# Reading a helix-and-loop epitope, one antibody change at a time

The antibody here covers a surface built from helices and the loops between them, with acidic, basic and greasy patches lying close together. It belongs to a CsbD-like domain-containing protein from Lacipirellulaceae. Every structure and outcome below is a computer prediction; none has been tested at the bench.

Target: MSWDQIKREWAFVCQRVLLTWGKLSEDDLAFIGGDRARFIDLYEQRYGGGKARAGERIDEFAMRLTSRPQNMDRAACR

Starting antibody, heavy chain then light chain: VH: EVQLVESGGGLVQPGGSLRLSCAASGFSIFSPVLHWVRQAPGKGLEWVAAIILVDGNTYYADSVKGRFTISADTSKNTAYLQMNSLRAEDTAVYYCSRQNPKDNSRVWGQGTLVTVSS VL: DIQMTQSPSSLSASVGDRVTITCRASQDIGIALAWYQQKPGKAPKLLIYSASRLASGVPSRFSGSRSGTDFTLTISSLQPEDFATYYCQQSNKNERTFGQGTKVEIK

The predicted pose of the binder on its target:
């Protein structure tokens, strides 16, 4: 998924993020709000390893995401 | 070292108003959401409100919506809960809480008691 | 509006017992569930977040699990400091919701 799609679909993406990264909380996801730069900052704060590596891991996650149906009312991060 | 301190509790008549404060020290943007949680005497926990500190976005429990307002003054590292049109069922100890910015624990204040009684 | 139904409301147990507390969500919340411990006169303490993940500083005898909308907190071997009230909380919607609580008492 593109980052524009991730931002629009953040309610869906949140559950996938929680399943992928155990050090990220729901409060962290509310702060991220689908913003790539905020995601990198929080990821680095929680996992370390620098912004470049955080960006690689987050971009790999984004590329592995499958598209969601247009009508998405899944329970997650709103 | 991180710390939260609530203040502003007290005795108030039904229909009255009260403003609670939550003073924070040692926090950063990596503790992004402040919550208010209350507990009536001898009862369970009830979530009340939250604010995303960088955006100012707010969320409320249905039981307080339209009567309570959560806000923050980042220059003072302080959040507020303005409580209007108070009712007897609002009687509780009010806690503020934030995620610890350094680990997966939560920080809570000591609580401040609000009593709504004639 | 997400309802969290906790059971039992109270239980009596001895040191060394395995204790299980359950919490049921009224709708799908994924893994957005936390468990809190509270002792009289104290603020709550986070034990488990995201259904199964241990908070920092929490002993490994605590664990959490999920089956659909049913969530379980387990204490594998109850210790004297574990006598407290336990709450689940969903964080899937804007309004968080606590369960009613489960009081764990000395038998």
């Amino acid at each position: 998924m593109s980052w524009d799609q991730i931002k629009r679909e953040w309610a869906f993406v949140c559950q996938r993020v929680l399943l992928t990264w155990g050090k990220l909380s729901e409060d962290d996801l509310a702060f991220i709000g689908g913003d790539r730069a905020r995601f990198i900052d929080l990821y680095e704060q929680r996992y370390g390893g620098g912004k470049a590596r955080a960006g690689e891991r987050i971009d790999e996650f984004a590329m592995r995401l499958t598209s969601r149906p247009q009508n998405m009312d899944r329970a997650a991060c709103r | 070292e991180v710390q939260l301190v609530e203040s502003g509790g007290g005795l108030v008549q039904p229909g009255g108003s009260l403003r609670l404060s939550c003073a924070a020290s040692g926090f950063s943007i990596f503790s992004p959401v402040l919550h208010w949680v209350r507990q009536a005497p001898g009862k369970g926990l009830e979530w009340v409100a939250a604010i995303i500190l960088v955006d100012g976005n707010t969320y409320y429990a249905d039981s307080v919506k339209g009567r309570f307002t959560i806000s923050a003054d980042t220059s003072k590292n302080t959040a507020y809960l303005q409580m209007n049109s108070l009712r007897a069922e609002d009687t509780a100890v009010y806690y503020c809480s934030r995620q610890n910015p350094k680990d997966n624990s939560r920080v809570w204040g000591q609580g401040t008691l609000v009593t709504v009684s004639s | 509006d997400i309802q969290m139904t906790q059971s039992p409301s109270s239980l009596s147990a001895s040191v060394g017992d395995r204790v299980t507390i359950t919490c049921r969500a009224s709708q799908d919340i994924g893994i957005a569930l936390a468990w809190y411990q509270q002792k009289p006169g104290k603020a709550p303490k986070l034990l488990i977040y995201s259904a199964s993940r241990l908070a920092s500083g929490v002993p490994s005898r605590f664990s959490g699990s999920r089956s659909g909308t049913d969530f379980t907190l387990t204490i594998s071997s109850l210790q004297p400091e574990d006598f407290a009230t336990y709450y689940c909380q969903q964080s899937n919607k804007n309004e968080r919701t606590f369960g009613q609580g489960t009081k764990v008492e000395i038998k």

Residues are numbered straight along each chain as shown. On the target, E26, D27 and D28 form the acidic patch. L18, L19, A30, F31 and L42 offer greasy surface, while R38, R46, R74 and R78 bring positive charge. In the starting model, the heavy chain lies over F31 and the D41 to R46 stretch, and the light chain over Q15 to G22 and A75 to R78. Both chains reach D27. This antibody is the first baseline.

## Heavy-chain H35->S and light-chain N94->W

Should heavy-chain H35->S plus light-chain N94->W go into the affinity-maturation round? No; the pair is predicted to undermine binding badly, so the baseline stays. Heavy-chain H35, in CDR-H1, hydrogen-bonds to target D27, and S35 has no steady contact there. In CDR-L3, W94 keeps N94's contact with R78 and adds A30 and a hydrogen bond to R78's backbone. The smaller serine's lost hold on D27 may outweigh those gains, though the two changes were not separated.

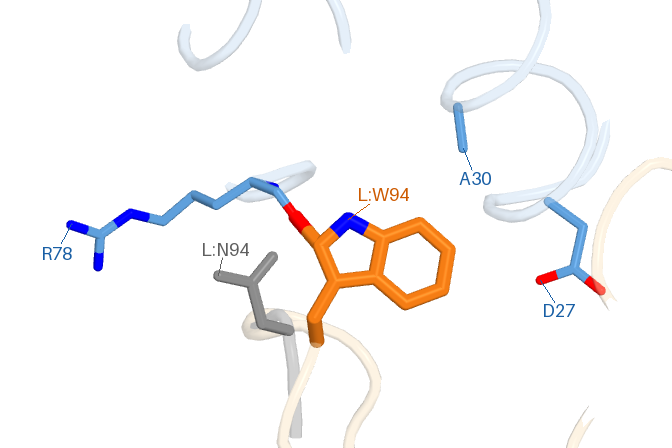
Light-chain N94->W in close-up, with the old side chain in gray, the new one in orange and target residues D27, A30 and R78 in blue. Each close-up shows one of several predicted models, with close polar atoms joined by dashes; the text counts only contacts that most of the models share.

## Light-chain I29->Y and light-chain S91->D

How would you label the light-chain I29->Y, S91->D variant: gain, loss or neutral? Loss, and a large one by prediction; the baseline stands. In CDR-L1, I29 makes a backbone hydrogen bond to target Q15, which Y29 gives up for glancing contacts. In CDR-L3, S91 hydrogen-bonds to E26, while D91 only rests against it. Setting one acid beside another is a likely part of the problem.

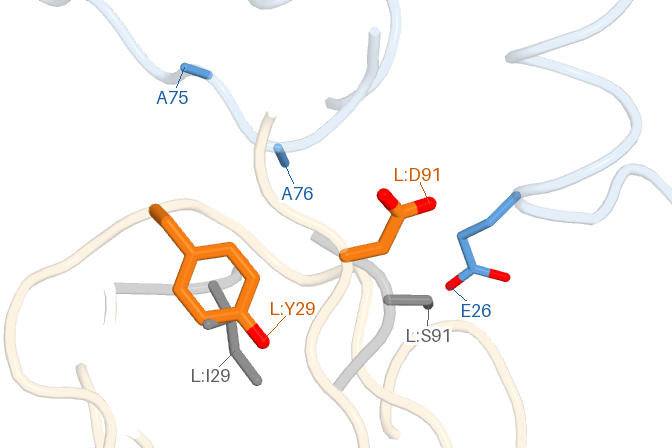
Light-chain I29->Y and S91->D in close-up, with target residues E26, A75 and A76.

## Heavy-chain V33->L

Is binding to the target diminished in the heavy-chain V33->L variant? Yes, it is predicted to be weaker, and the baseline is kept. V33, in CDR-H1, sits against target D27. L33 still does, and it reaches A30 as well. Nearby, though, heavy-chain F30 loses its contact with D41 and its backbone hydrogen bond to R46. The bulkier leucine may fit at its neighbor's expense.

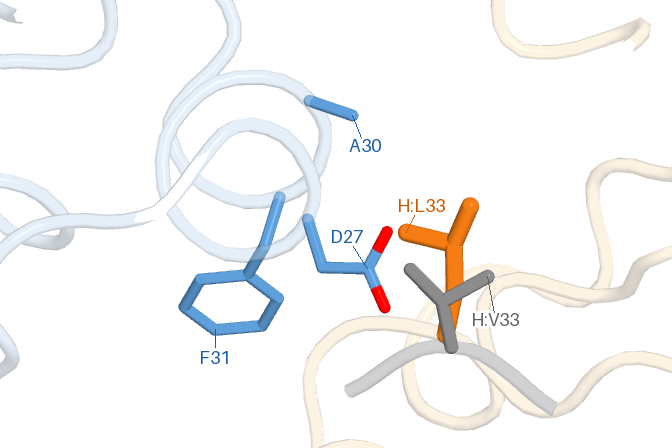
Heavy-chain V33->L in close-up, with target residues D27, A30 and F31.

## Heavy-chain H35->N and light-chain R53->H

Does combining heavy-chain H35->N with light-chain R53->H reduce the antibody's affinity for the target? Yes, by a wide margin in the prediction, so the baseline does not move. N35 only grazes target D27, where H35 hydrogen-bonds to it. In CDR-L2, R53 lies on G22 and hydrogen-bonds to the backbone of L18; H53 keeps only the G22 contact. Both replacements are smaller, which may explain the lost reach, but the pair cannot say which matters more.

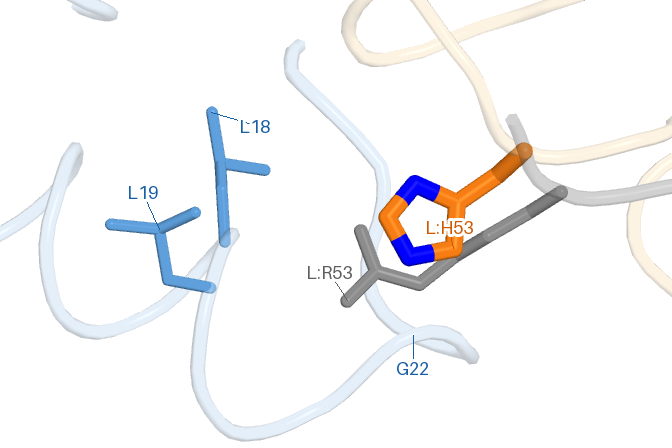
Light-chain R53->H in close-up, with target residues L18, L19 and G22.

## Light-chain I31->L and light-chain N94->S

Is the light-chain I31->L, N94->S variant expected to keep, gain or lose binding? It is likely to lose much of it, and the baseline remains. I31, in CDR-L1, sits on target L18 and L19 and makes a backbone hydrogen bond to Q15; N94 lies against R78. Neither new side chain is placed reliably enough to read its contacts. The cause therefore stays open, even though leucine is as greasy as isoleucine.

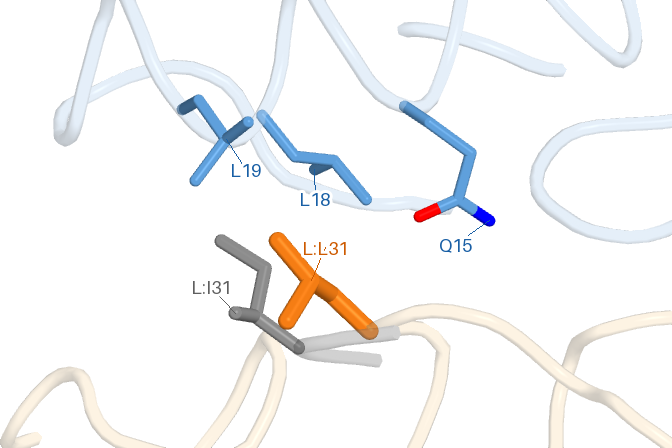
Light-chain I31->L in close-up, with target residues Q15, L18 and L19.

## Heavy-chain V54->I and heavy-chain Q99->R

Is the heavy-chain V54->I, Q99->R variant worse at binding than the baseline? No, the two are predicted to be about equivalent, and the baseline is left unchanged. I54, in CDR-H2, keeps V54's contact with target F31. In CDR-H3, Q99 hydrogen-bonds to S25; R99 does too, and adds a salt bridge with D28 and a hydrogen bond to the backbone of K23. It also comes close to R46, and that clash of like charges may offset the gains.

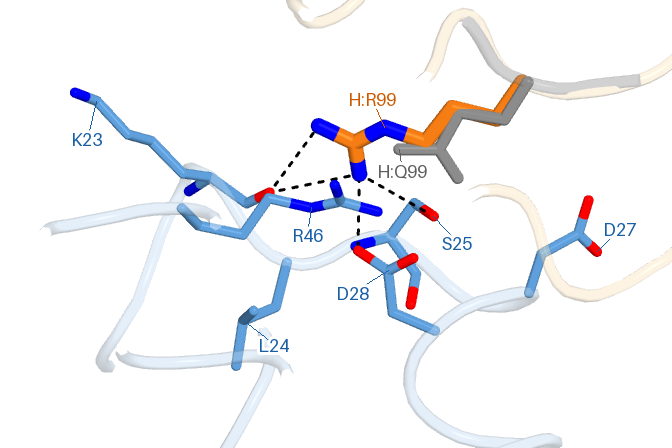
Heavy-chain Q99->R in close-up, with target residues K23, L24, S25, D27, D28 and R46.

## Light-chain A32->P and light-chain L33->I

Should light-chain A32->P plus L33->I be taken into the affinity-maturation round? No; the pair is predicted to weaken binding, and the baseline holds. P32, in CDR-L1, keeps A32's contact with target E26 and adds A76, while position 33 grazes E26 before and after. These local contacts do not explain the loss. Across the interface, heavy-chain F30 comes away from D41, L42 and Q45, which may contribute.

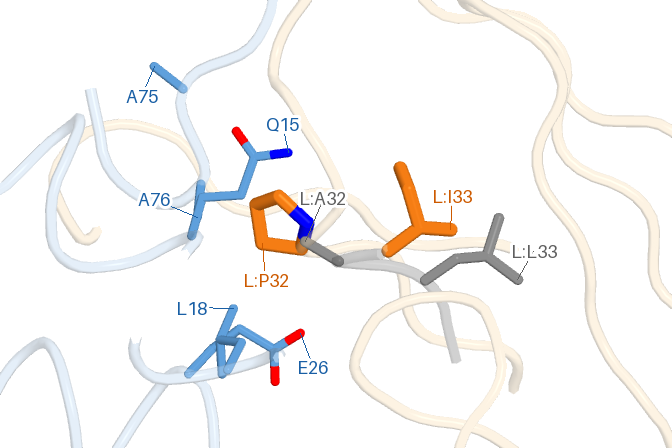
Light-chain A32->P and L33->I in close-up, with target residues Q15, L18, E26, A75 and A76.

## Light-chain G30->S

Gain, loss or neutral: which label fits light-chain G30->S? Loss, according to the prediction, so the baseline carries on. This CDR-L1 position only brushes target Q15, with glycine or with serine. The visible differences lie elsewhere: heavy-chain F30 and P101 both lose backbone hydrogen bonds to R46, and light-chain Y49 loses its packing on G22. How one small side chain would cause this is unclear.

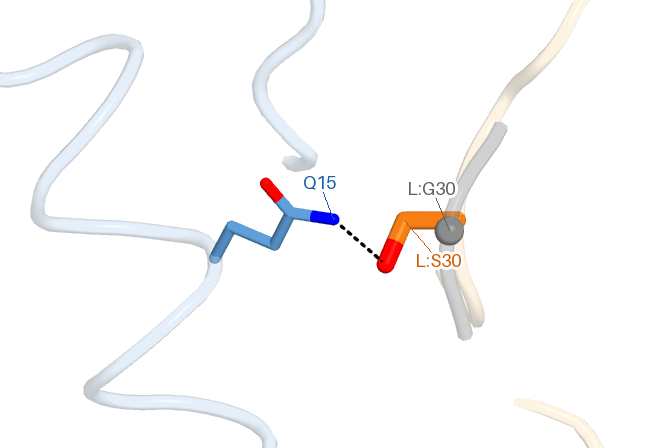
Light-chain G30->S in close-up, with target residue Q15.

## Light-chain Q27->R and light-chain A32->T

Is binding diminished in the light-chain Q27->R, A32->T variant? Yes, it is predicted to be diminished, and the baseline survives. Q27 has no steady contact, while R27 just reaches target R74. T32 stays against E26, as A32 does. Heavy-chain F30 again loses D41, L42 and Q45. Bringing a positive charge towards R74 is unlikely to help, but the share of each change is unknown.

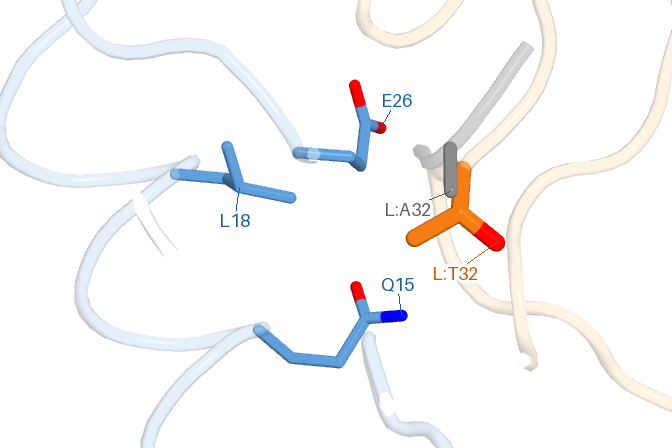
Light-chain A32->T in close-up, with target residues Q15, L18 and E26.

## Heavy-chain N100->D

Does heavy-chain N100->D reduce the antibody's affinity for the target? No, it is predicted to raise it, and D100 joins the baseline. Position 100, in CDR-H3, has no steady target contact with either residue. Two light-chain contacts even disappear, Y49 with G22 and N92 with A75. The contacts offer no explanation for this improvement.

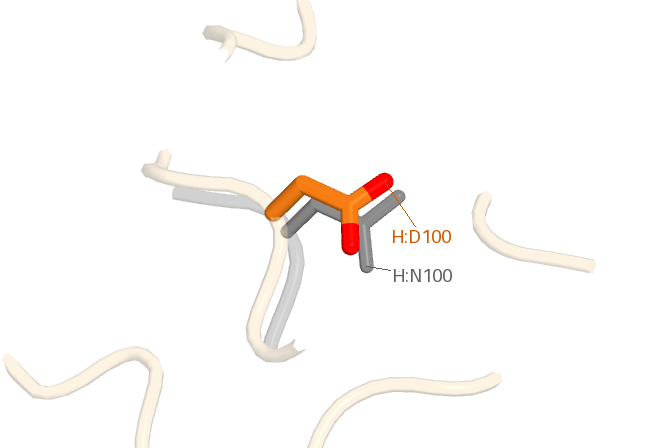
Heavy-chain N100->D in close-up, with no target residue near enough to be drawn.

## Heavy-chain Q99->R

With D100 in place, is heavy-chain Q99->R expected to keep, gain or lose binding? It is likely to keep it, at about the same level, so the baseline retains Q99. Here R99 rests against target S25 without Q99's hydrogen bond, and it forms no salt bridge. Arginine's charge may bring little benefit when it finds no acidic partner.

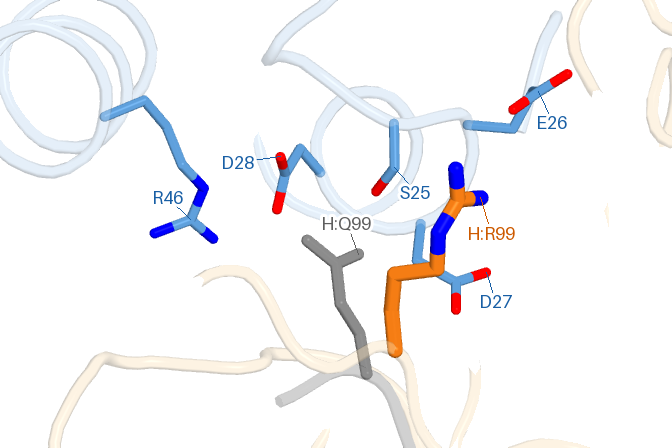
Heavy-chain Q99->R in close-up, with target residues S25, E26, D27, D28 and R46.

## Heavy-chain Q99->R and light-chain A32->L

Is the variant joining heavy-chain Q99->R to light-chain A32->L worse than the baseline? No, it is predicted to be better, and both changes are carried forward. R99 now forms a salt bridge with target E26 and touches S25 and D27. L32 trades A32's contact with E26 for greasy L18. Light-chain S91 and N92 lose hydrogen bonds to E26 and Q15, so there is a cost. Since Q99->R alone looked neutral, leucine probably contributes, at least beside R99.

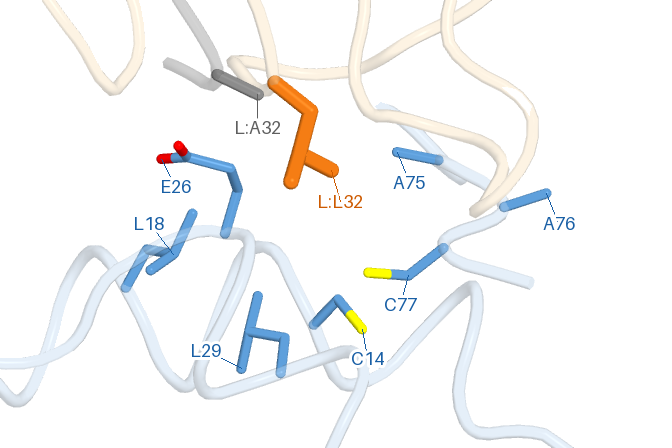
Light-chain A32->L in close-up, with target residues C14, L18, E26, L29, A75, A76 and C77.

## Heavy-chain R99->Q

Should heavy-chain R99->Q, with L32 kept, enter the affinity-maturation round? No; it is predicted to weaken binding, so R99 stays in the baseline. Q99 regains the hydrogen bond to target S25 but loses the salt bridge with E26 and the contact with D27. Heavy-chain R106 also drops its salt bridge with E26. Losing positive charge beside this acidic patch is a plausible reason.

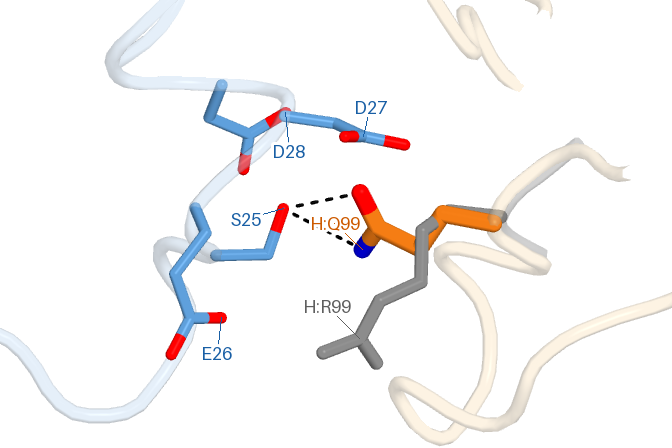
Heavy-chain R99->Q in close-up, with target residues S25, E26, D27 and D28.

## Heavy-chain I29->P and light-chain K93->I

What label suits heavy-chain I29->P with light-chain K93->I? Loss, by prediction, and the baseline stays put. I29, in CDR-H1, grazes target Q45 and R46, and P29 has no steady contact. In CDR-L3, I93 settles on A30 and R78, which K93 barely reaches at best. Several polar contacts appear elsewhere, while heavy-chain F30 leaves F31. On balance, the contacts do not account for the result.

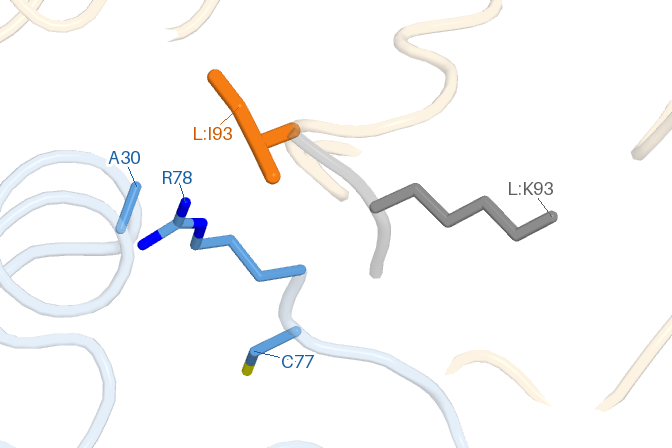
Light-chain K93->I in close-up, with target residues A30, C77 and R78.

## Heavy-chain P101->S and light-chain D28->Y

Is binding diminished in the heavy-chain P101->S, light-chain D28->Y variant? No, it is predicted to be enhanced, and both changes enter the baseline. S101, in CDR-H3, only skims target Q45 and R46, where P101 sits on R46. In CDR-L1, D28 lies close to D73, acid against acid; Y28 rests on R74 instead. Relief of that repulsion may help, though the changes were not tried apart.

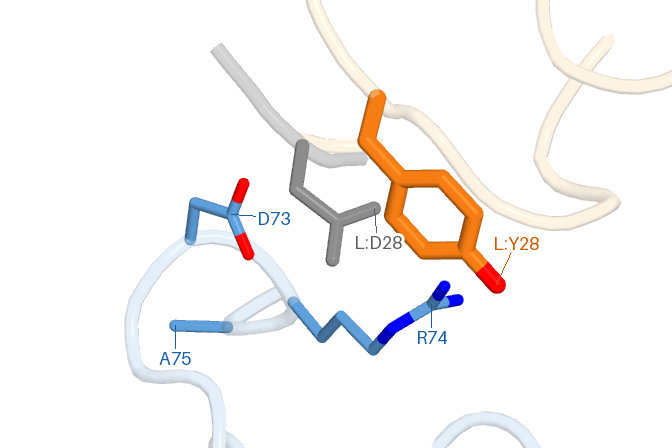
Light-chain D28->Y in close-up, with target residues D73, R74 and A75.

## The final design

The overall best is this last baseline. It carries heavy-chain R99, D100 and S101 and light-chain Y28 and L32, and it is predicted to bind far better than the starting antibody.

Final antibody, heavy chain then light chain: VH: EVQLVESGGGLVQPGGSLRLSCAASGFSIFSPVLHWVRQAPGKGLEWVAAIILVDGNTYYADSVKGRFTISADTSKNTAYLQMNSLRAEDTAVYYCSRRDSKDNSRVWGQGTLVTVSS VL: DIQMTQSPSSLSASVGDRVTITCRASQYIGILLAWYQQKPGKAPKLLIYSASRLASGVPSRFSGSRSGTDFTLTISSLQPEDFATYYCQQSNKNERTFGQGTKVEIK

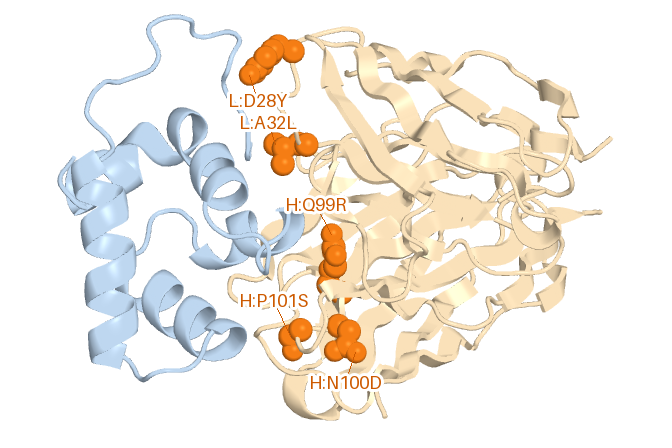
The whole final complex, with the target in pale blue, the antibody in pale orange and the side chains that differ from the start as orange spheres.

## What this target wants from a binder

The predictions favor positive charge facing target E26 and D27. Heavy-chain R106 and light-chain R96 supply it, and heavy-chain R99 helps once light-chain L32 is present; without L32, arginine at 99 looks neutral. An acid at light-chain 91, beside E26, is best avoided. Heavy-chain H35 should keep its hydrogen bond to D27, since serine and asparagine both appear in large predicted losses, each alongside another change.

Greasy surface calls for side chains that fit. Heavy-chain F30 spans F31, D41, L42 and Q45, and heavy-chain V33 looks better than leucine. Light-chain I31 covers L18 and L19. At light-chain 32, leucine is favored beside R99, while proline and threonine appear only in weaker pairs.

At the edges, the predictions favor keeping light-chain R53 for its reach to L18 and light-chain G30 as glycine. An aromatic at light-chain 28 suits R74 better than an acid near D73, with the doubt that heavy-chain 101 changed too. Heavy-chain D100 is worth keeping, though its benefit remains unexplained.